# Designing a minibinder for elongation factor 1-beta

A methionine sits midway along a strand of elongation factor 1-beta from the Asgard group, with hydrophobic neighbors and an acidic patch nearby. This surface is the site for a 65-residue minibinder. Every structure and binding effect here is computed rather than measured.

Target, possibly a single domain of the protein: MGDKRLMAIMKVLPEGTEVDLDKLQENIIKSLPDKFEVIKETFKREYVAFGLEALQFRVFCPDYEGITDELEDLLNKIPNVQRSEMLMMSVTKL

Starting binder: QLSEEELVEEARRFFEQARGLERGFHPVVEWDPDGNLVVMIEADDPETTRSLFRRFYRWLRRRLR

In silico complex, binder last:
Amino acid sequence: MGDKRLMAIMKVLPEGTEVDLDKLQENIIKSLPDKFEVIKETFKREYVAFGLEALQFRVFCPDYEGITDELEDLLNKIPNVQRSEMLMMSVTKL
Amino acid sequence: QLSEEELVEEARRFFEQARGLERGFHPVVEWDPDGNLVVMIEADDPETTRSLFRRFYRWLRRRLR
Repeated sequence: MGDKRLMAIMKVLPEGTEVDLDKLQENIIKSLPDKFEVIKETFKREYVAFGLEALQFRVFCPDYEGITDELEDLLNKIPNVQRSEMLMMSVTKL
Repeated sequence: QLSEEELVEEARRFFEQARGLERGFHPVVEWDPDGNLVVMIEADDPETTRSLFRRFYRWLRRRLR
């Protein structure tokens, strides 16, 4: 498997306003397989509506076909996640 | 060797052609200072975004090989 990686910005919407976003952030970091490198310093909150906030973060991923679907599926399985969405993909030209 | 401007233009054309089948999305394609091709997609439907990132990745891998 090559050393090439892609970087993505992911948005994670919690199931409701009762979800502790600090705990959700920690669970995202712990739940993703080691091949994903979450950039912890990039977590931020985005106000959505009615007191609901989403988490956004950057993550390095292995560069192979299907990785974007795999990442979204993994995030969607985390407890208290309503849905996830990729916002940005960054790929080295080399 | 494909220039940065040529690759960005081809990527933008990919999204223009995608508009023949998909609607309600806004792509941004640019180079960052570190030499990475950056694609951001906003869409009305999250499934459109997911499909476009999958299709764009496949197109890009073929183009860069």

The methionine is target Met89. The binder's second strand pairs with the strand carrying it, while the binder's second helix lies across it and reaches the acidic patch. Each round makes several swaps in the best design so far.

## Round 1

The swaps are Ser3→Arg, Asn36→His and Tyr57→Arg. Ser3 grazes target Lys93, and Asn36 hydrogen-bonds to target Thr92. Tyr57, on the second helix, nestles against target Leu6 and Met89 and hydrogen-bonds to target Asp63 and the backbone of Tyr64 and Glu65.

The result is a large predicted loss. His36 keeps its hydrogen bond, and Arg57 forms a salt bridge with target Asp63, but that probably cannot replace the tyrosine's fit and backbone bonds.

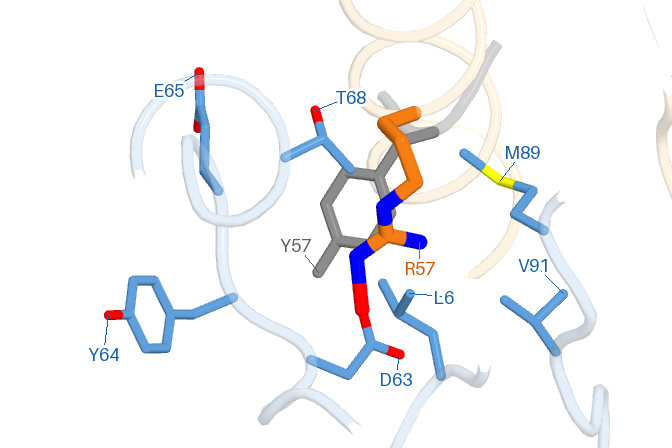
Tyr57→Arg, with the old side chain gray, the new one orange, and target residues including Asp63, Tyr64 and Met89 blue. Dashes in these pictures mark polar contacts in a single prediction; the text follows the consensus of the predictions, so the two can differ.

## Round 2

Leu7→Ile changes a first-helix contact with target Lys93. On the pairing strand, Asn36→Leu replaces the partner of target Thr92, and Leu37→Tyr alters a residue backbone-bonded to target Val91.

By the model, this variant is far less likely to bind. It cannot be placed reliably on the target, so there are no contacts to explain why.

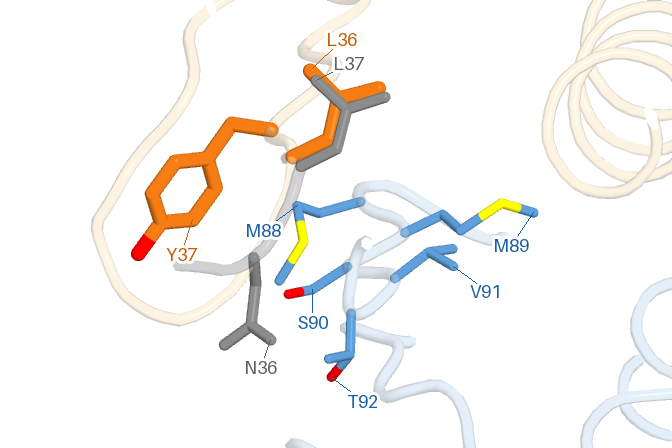
Leu37→Tyr and Asn36→Leu, laid onto the earlier design's pose beside target Met88 through Thr92.

## Round 3

Leu37→Phe, opposite target Val91, accompanies Arg50→Lys and Arg58→Ile on the second helix. Arg50 forms salt bridges with target Asp69, Glu72 and Asp73, and Arg58 with target Glu65.

Predicted affinity is lower. Phe37 preserves the backbone bond, but Lys50 bridges only to target Asp73, and Ile58 merely rests against target Glu65. Reduced charge pairing is a plausible cause.

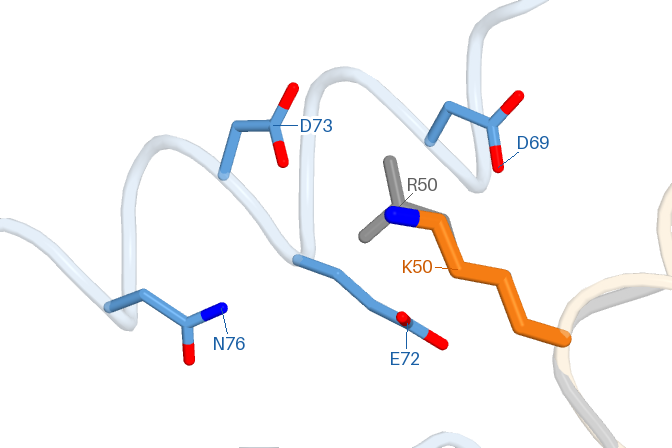
Arg50→Lys beside target Asp69, Glu72 and Asp73.

## Round 4

This round combines Arg19→Phe, away from the interface, with Gly35→Ser, Met40→Ile and Leu60→Val. Gly35 brushes target Thr92 and Lys93, Met40 lies against target Met88, and Leu60 against target Val91.

The predicted effect is strongly negative. Ile40 and Val60 keep their partners, and Ser35 makes only light contact. Binder Asn36 and Thr49 lose their hydrogen bonds to the target, but the contacts do not reveal which swap is responsible.

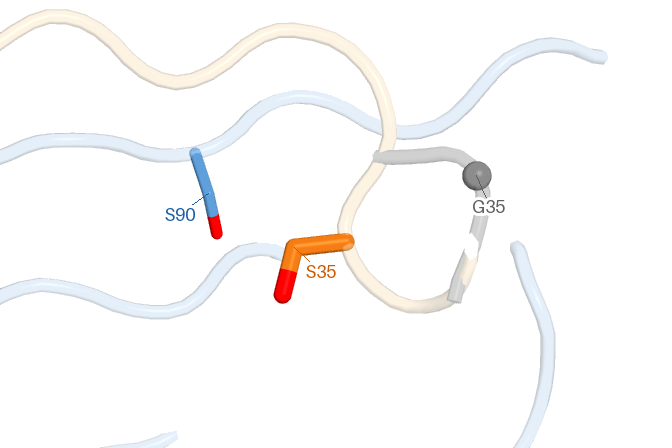
Gly35→Ser near target Ser90, with the old binder laid onto the new pose.

## Round 5

Glu4→Arg and Leu7→Phe change neighbors of target Lys93. Phe53→Trp replaces the second-helix ring covering target Met86 through Met89, and Tyr57→Lys replaces the ring bonded to the target's Asp63 loop.

These swaps are predicted to weaken binding greatly. Trp53 hydrogen-bonds to the backbone of target Met86, and Lys57 turns toward target Thr68 and Asp69. The tyrosine's loop contacts vanish, as does the bond from binder Ile41 to target Leu87, suggesting that new polar contacts do not make up for a poorer fit.

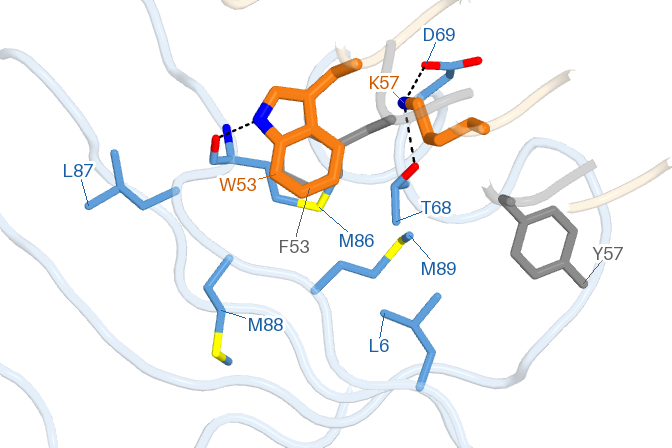
Tyr57→Lys and Phe53→Trp with target Thr68, Asp69 and Met86 through Met89.

## Round 6

The swaps are Leu2→Arg, Tyr57→Pro, Leu60→Phe and Leu64→Thr. Leu2 bonds through its backbone to target Lys93, Tyr57 spans target Met89 and the Asp63 loop, and Leu60 meets target Val91. Leu64 has no lasting partner.

A large predicted loss follows. The binder shifts, Pro57 hardly reaches target Met89, and strand pairing at target Val91 breaks. Proline lacks a backbone amide hydrogen, so it may distort the helix as well as remove the tyrosine's contacts.

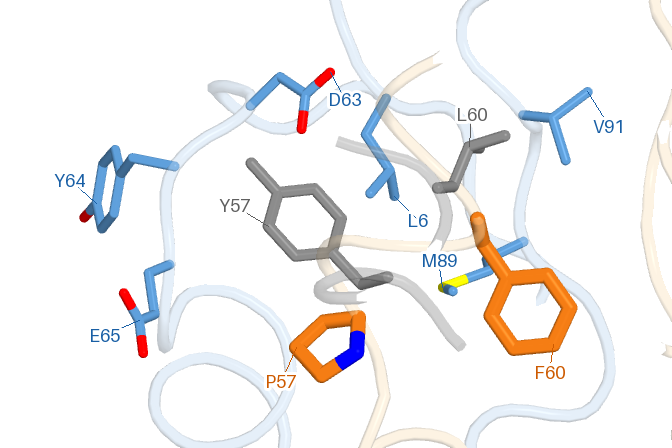
Tyr57→Pro and Leu60→Phe with target Asp63, Tyr64, Met89 and Val91.

## Round 7

Leu37→Ala and Met40→Leu alter the strand facing target Val91 and Met88. Phe53→Leu changes the cover over target Met86 through Met89, and Leu64→Met changes an unengaged position.

Predicted affinity is much lower. The binder moves, and Leu53 retains only target Met86 and Met89. Leucine may be too small for this broad patch, although the strand swaps could contribute.

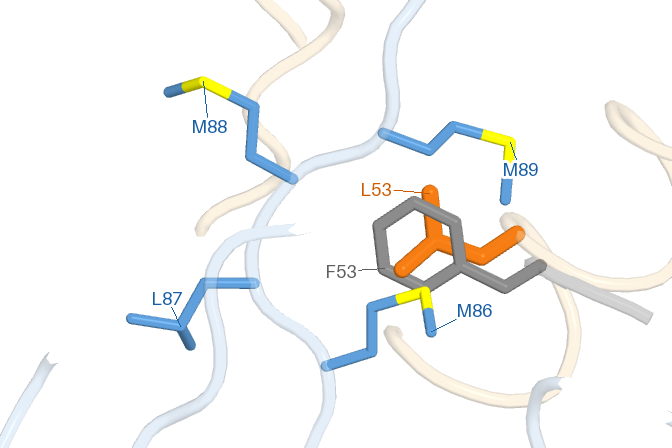
Phe53→Leu over target Met86 through Met89.

## Round 8

Asn36→Tyr, Arg50→Met and Tyr57→Ile replace side chains that bond to the target's Thr92, acidic helix and Asp63 loop, respectively.

The model finds binding far less likely and offers no dependable arrangement of the complex. Methionine and isoleucine cannot supply the former polar interactions, which may be the reason.

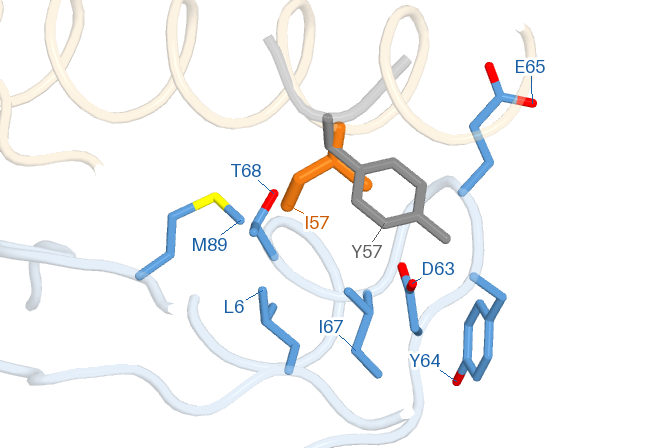
Tyr57→Ile with target Leu6, Asp63, Tyr64, Glu65 and Met89.

## Round 9

Here the swaps are Leu2→Glu, Leu37→Gln, Thr49→Asp and Leu60→Met. Leu2 bonds to target Lys93, Leu37 and Leu60 contact target Val91, and Thr49, on the second helix, hydrogen-bonds to target Glu85.

The predicted loss is large. The binder repositions, and of the new residues only Met60 holds on to the target. Asp49 would put a negative charge beside target Glu85, so repulsion is one possible cause.

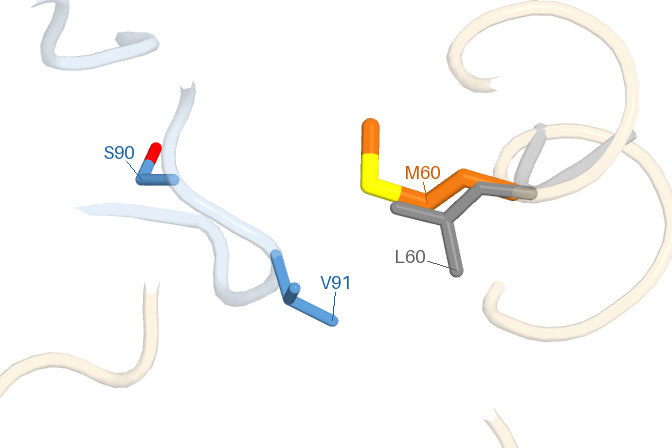
Leu60→Met beside target Ser90 and Val91.

## Round 10

Glu4→Asp shortens a side chain that skims target Lys93. Thr49→Arg replaces the hydrogen-bond partner of target Glu85, and Leu60→Phe enlarges the residue against target Val91.

This is a predicted gain, and all three swaps are carried forward. Asp4 forms a salt bridge with target Lys93, Arg49 bridges to target Glu85 while lying against target Leu87, and Phe60 extends to target Thr92. Better charge matching probably helps, though no swap is tested alone.

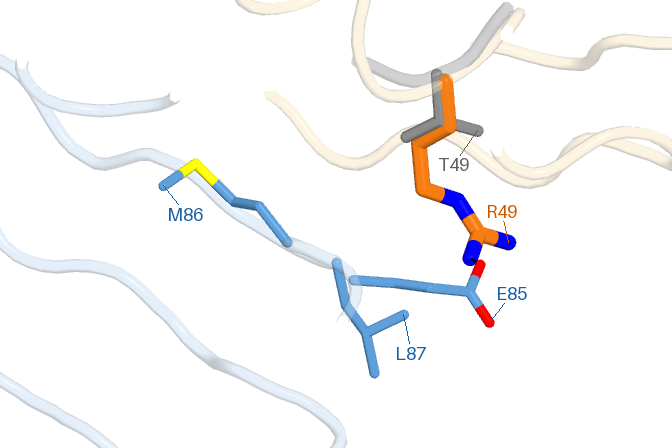
Thr49→Arg beside target Glu85, Met86 and Leu87.

## Round 11

Leu37→Phe and Ile41→Leu alter residues whose backbones pair with target Val91 and Leu87. Leu64→Lys replaces a side chain that now rests on target Lys93.

The predicted effect is negative. Strand pairing survives, but binder Lys64 and Leu7 both lose touch with target Lys93. One lysine may repel the other where leucine could lie along its hydrocarbon stem.

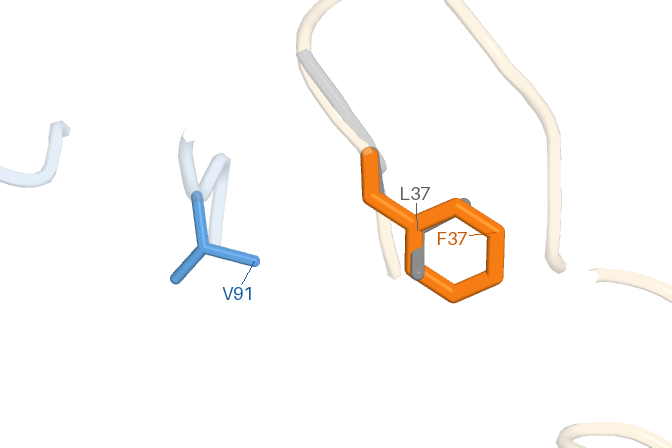
Leu37→Phe opposite target Val91.

## Round 12

The swaps are Leu37→Asp, Phe56→Val and Arg58→Gln. In the best design so far, Leu37 pairs with target Val91, Phe56 touches target Met89, and Arg58 bridges to target Glu65.

Binding is predicted to weaken sharply, and no trustworthy placement emerges. Aspartate is poorly suited to strands, and the other swaps remove a ring and a charge, so any of them might contribute.

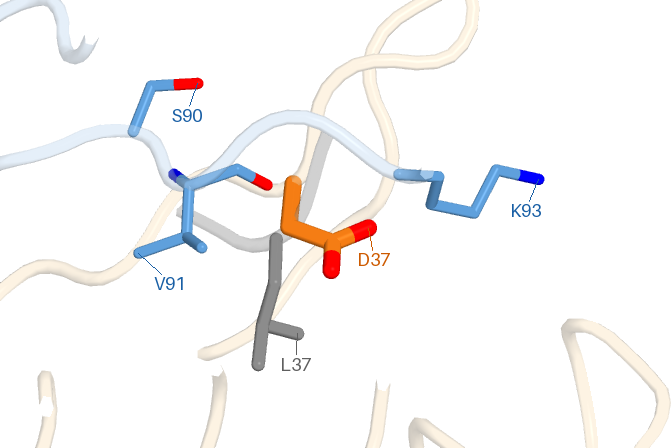
Leu37→Asp with target Ser90, Val91 and Lys93.

## Round 13

Ser3→Lys changes a loop residue without a steady partner, and Asp32→Asn one that grazes target Ser90. Arg50→Tyr replaces the arginine facing target Asp69, Glu72 and Asp73.

Predicted affinity falls steeply. Tyr50 settles against target Met10, Glu72, Glu85 and Met86 and hydrogen-bonds to target Ser84, but the salt bridges are gone. Positive charge appears more valuable here than extra packing.

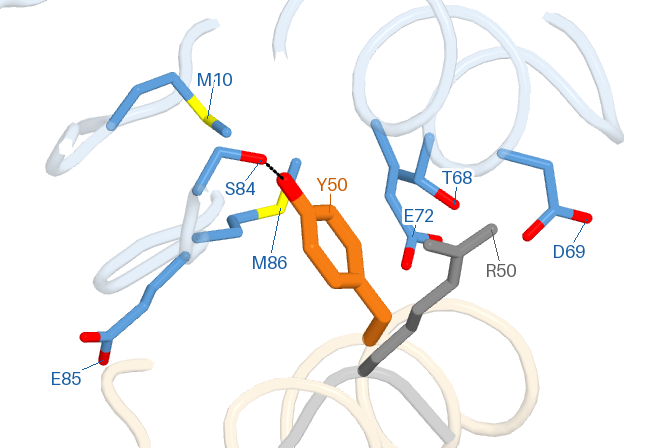
Arg50→Tyr among target Met10, Asp69, Glu72, Ser84 and Met86.

## Round 14

Phe53→Leu, Arg61→Thr and Leu64→Phe all lie on the second helix. Phe53 covers the target's methionine-rich strand, Arg61 links target Asp63 and Thr92, and Leu64 touches target Lys93.

By the model, binding is much less likely. Leu53 again covers less of the strand, Thr61 disengages, and binder Ile41 loses its backbone bond. Binder Arg65 takes over the links to target Asp63 and Thr92, apparently without compensating fully.

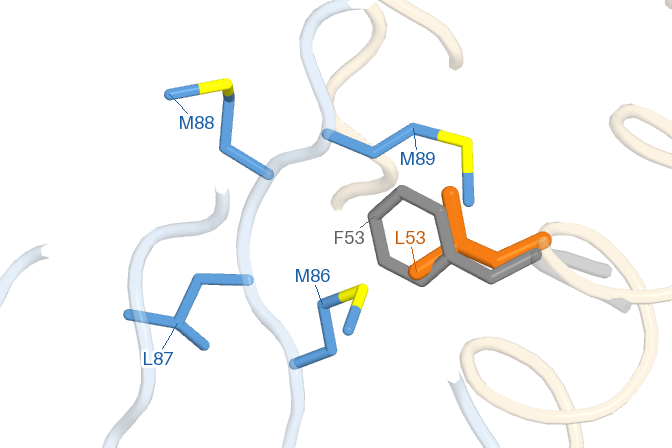
Phe53→Leu against target Met86, Leu87, Met88 and Met89.

## Round 15

Arg13→Gln and Gly35→Ser change residues with no steady target contact. Met40→Thr shrinks the side chain on target Met88, and Phe60→Val the one on target Val91 and Thr92.

Predicted affinity is higher, and all four swaps are kept. Thr40 and Val60 touch less of the target, but Ser35 gains a backbone-to-backbone hydrogen bond with target Lys93, and binder Leu2 regains its bond to that lysine. Longer strand pairing may explain the gain. Ser35 and Val60 also appear in round 4, without the new strand bond, so their value seems to depend on context.

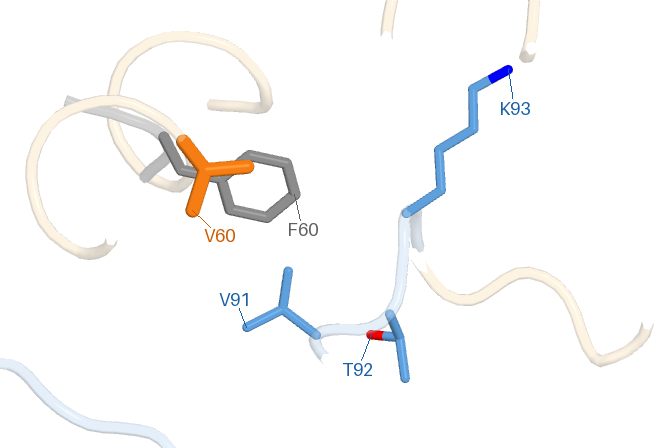
Phe60→Val beside target Val91, Thr92 and Lys93.

## Round 16

The swaps are Asn36→Leu, Arg49→Gln, Val60→Glu and Leu64→Met. Asn36 lies against target Val91 and Thr92, Arg49 bridges to target Glu85, and Val60 and Leu64 touch target Val91 and Lys93, respectively.

The predicted effect is strongly negative. Glu60 gains a salt bridge with target Lys4, but Gln49 cannot form one with target Glu85, and binder Leu2 and Ser35 lose their bonds to target Lys93. Those losses probably outweigh the new pair.

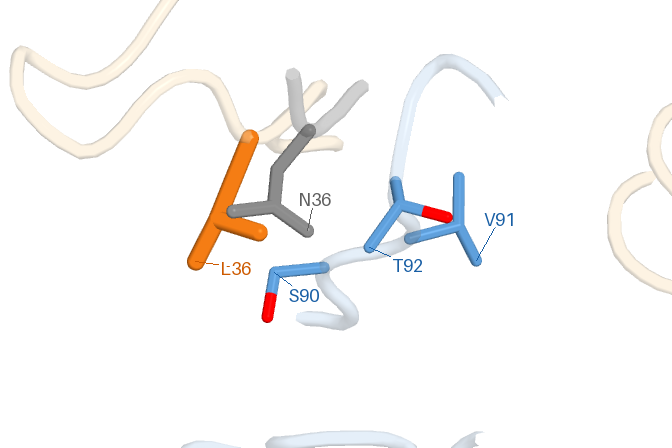
Asn36→Leu beside target Ser90, Val91 and Thr92.

## Round 17

Leu2→Phe, Leu7→Val and Leu64→Met each replace a leucine in contact with target Lys93.

Together they bring a large predicted loss. Met64 keeps its contact, while Phe2 and Val7 lose theirs. The enclosure around this lysine seems to depend on shape as well as hydrophobicity.

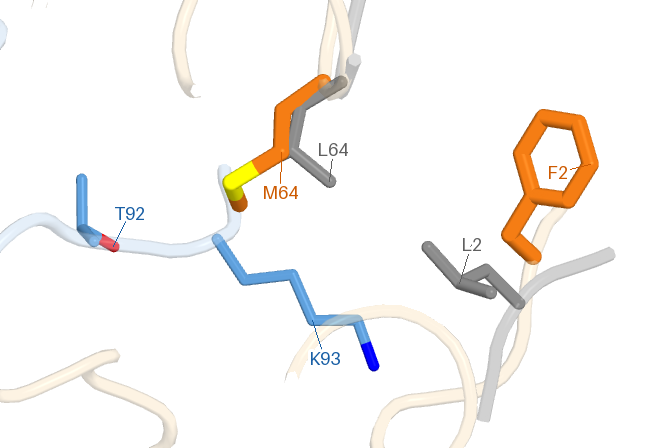
Leu64→Met and Leu2→Phe near target Thr92 and Lys93.

## Round 18

Ser3→Phe, Ser35→Lys and Leu64→Phe change residues that respectively brush, bond to and lean on target Lys93. Phe53→His changes the ring over target Met86 through Met89.

Predicted affinity is far lower. Both new phenylalanines touch target Lys93, but its bonds to binder positions 2 and 35 disappear. His53 bonds to the backbone of target Met86 and loses target Met88. Shorter strand pairing and a more polar ring may both be costly.

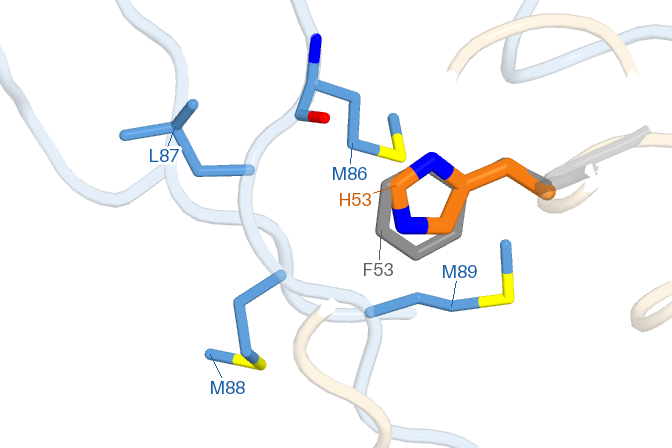
Phe53→His over target Met86 through Met89.

## What this target wants

The best design overall comes from round 15, with predicted affinity far higher than at the start. It carries Glu4→Asp, Arg13→Gln, Gly35→Ser, Met40→Thr, Thr49→Arg and Leu60→Val.

Final binder: QLSDEELVEEARQFFEQARGLERGFHPVVEWDPDSNLVVTIEADDPETRRSLFRRFYRWVRRRLR

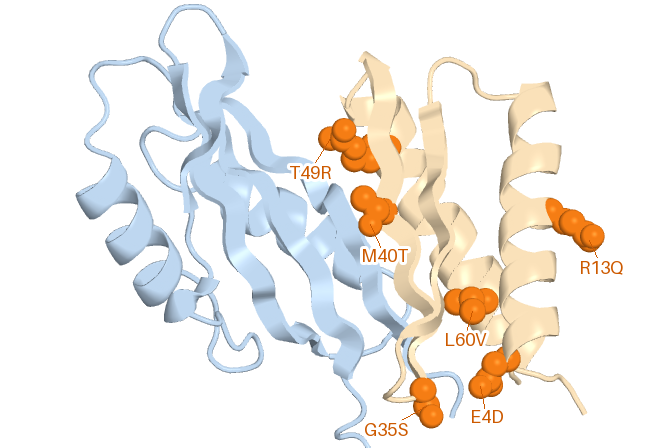
The final complex, with the target pale blue, the binder pale orange, and side chains that differ from the start as orange spheres.

The predictions favor an extended strand pairing, with binder positions 35, 37, 39 and 41 bonded to target Lys93, Val91, Met89 and Leu87. Although these are backbone bonds, side chains may still matter: every variant replacing binder Leu37 fares worse, always alongside other swaps.

On the binder's second helix, they favor Phe53 over the methionine-rich strand and Tyr57 where hydrophobic surface meets a polar loop. Arginines at binder positions 49, 50, 54, 58 and 61 match the target's acidic residues, while Phe56 and a hydrophobic residue at 60 cover target Met89 and Val91. Target Lys93 is best surrounded by binder Leu2, Leu7, Trp31 and Leu64, with Asp4 supplying the opposite charge.

Since swaps always come in groups, these preferences are inferences. The predictions argue against replacing binder Phe53 or Tyr57, removing positive charge opposite the acidic patches, putting aspartate at position 37 or proline in the helix, and loosening the enclosure around target Lys93.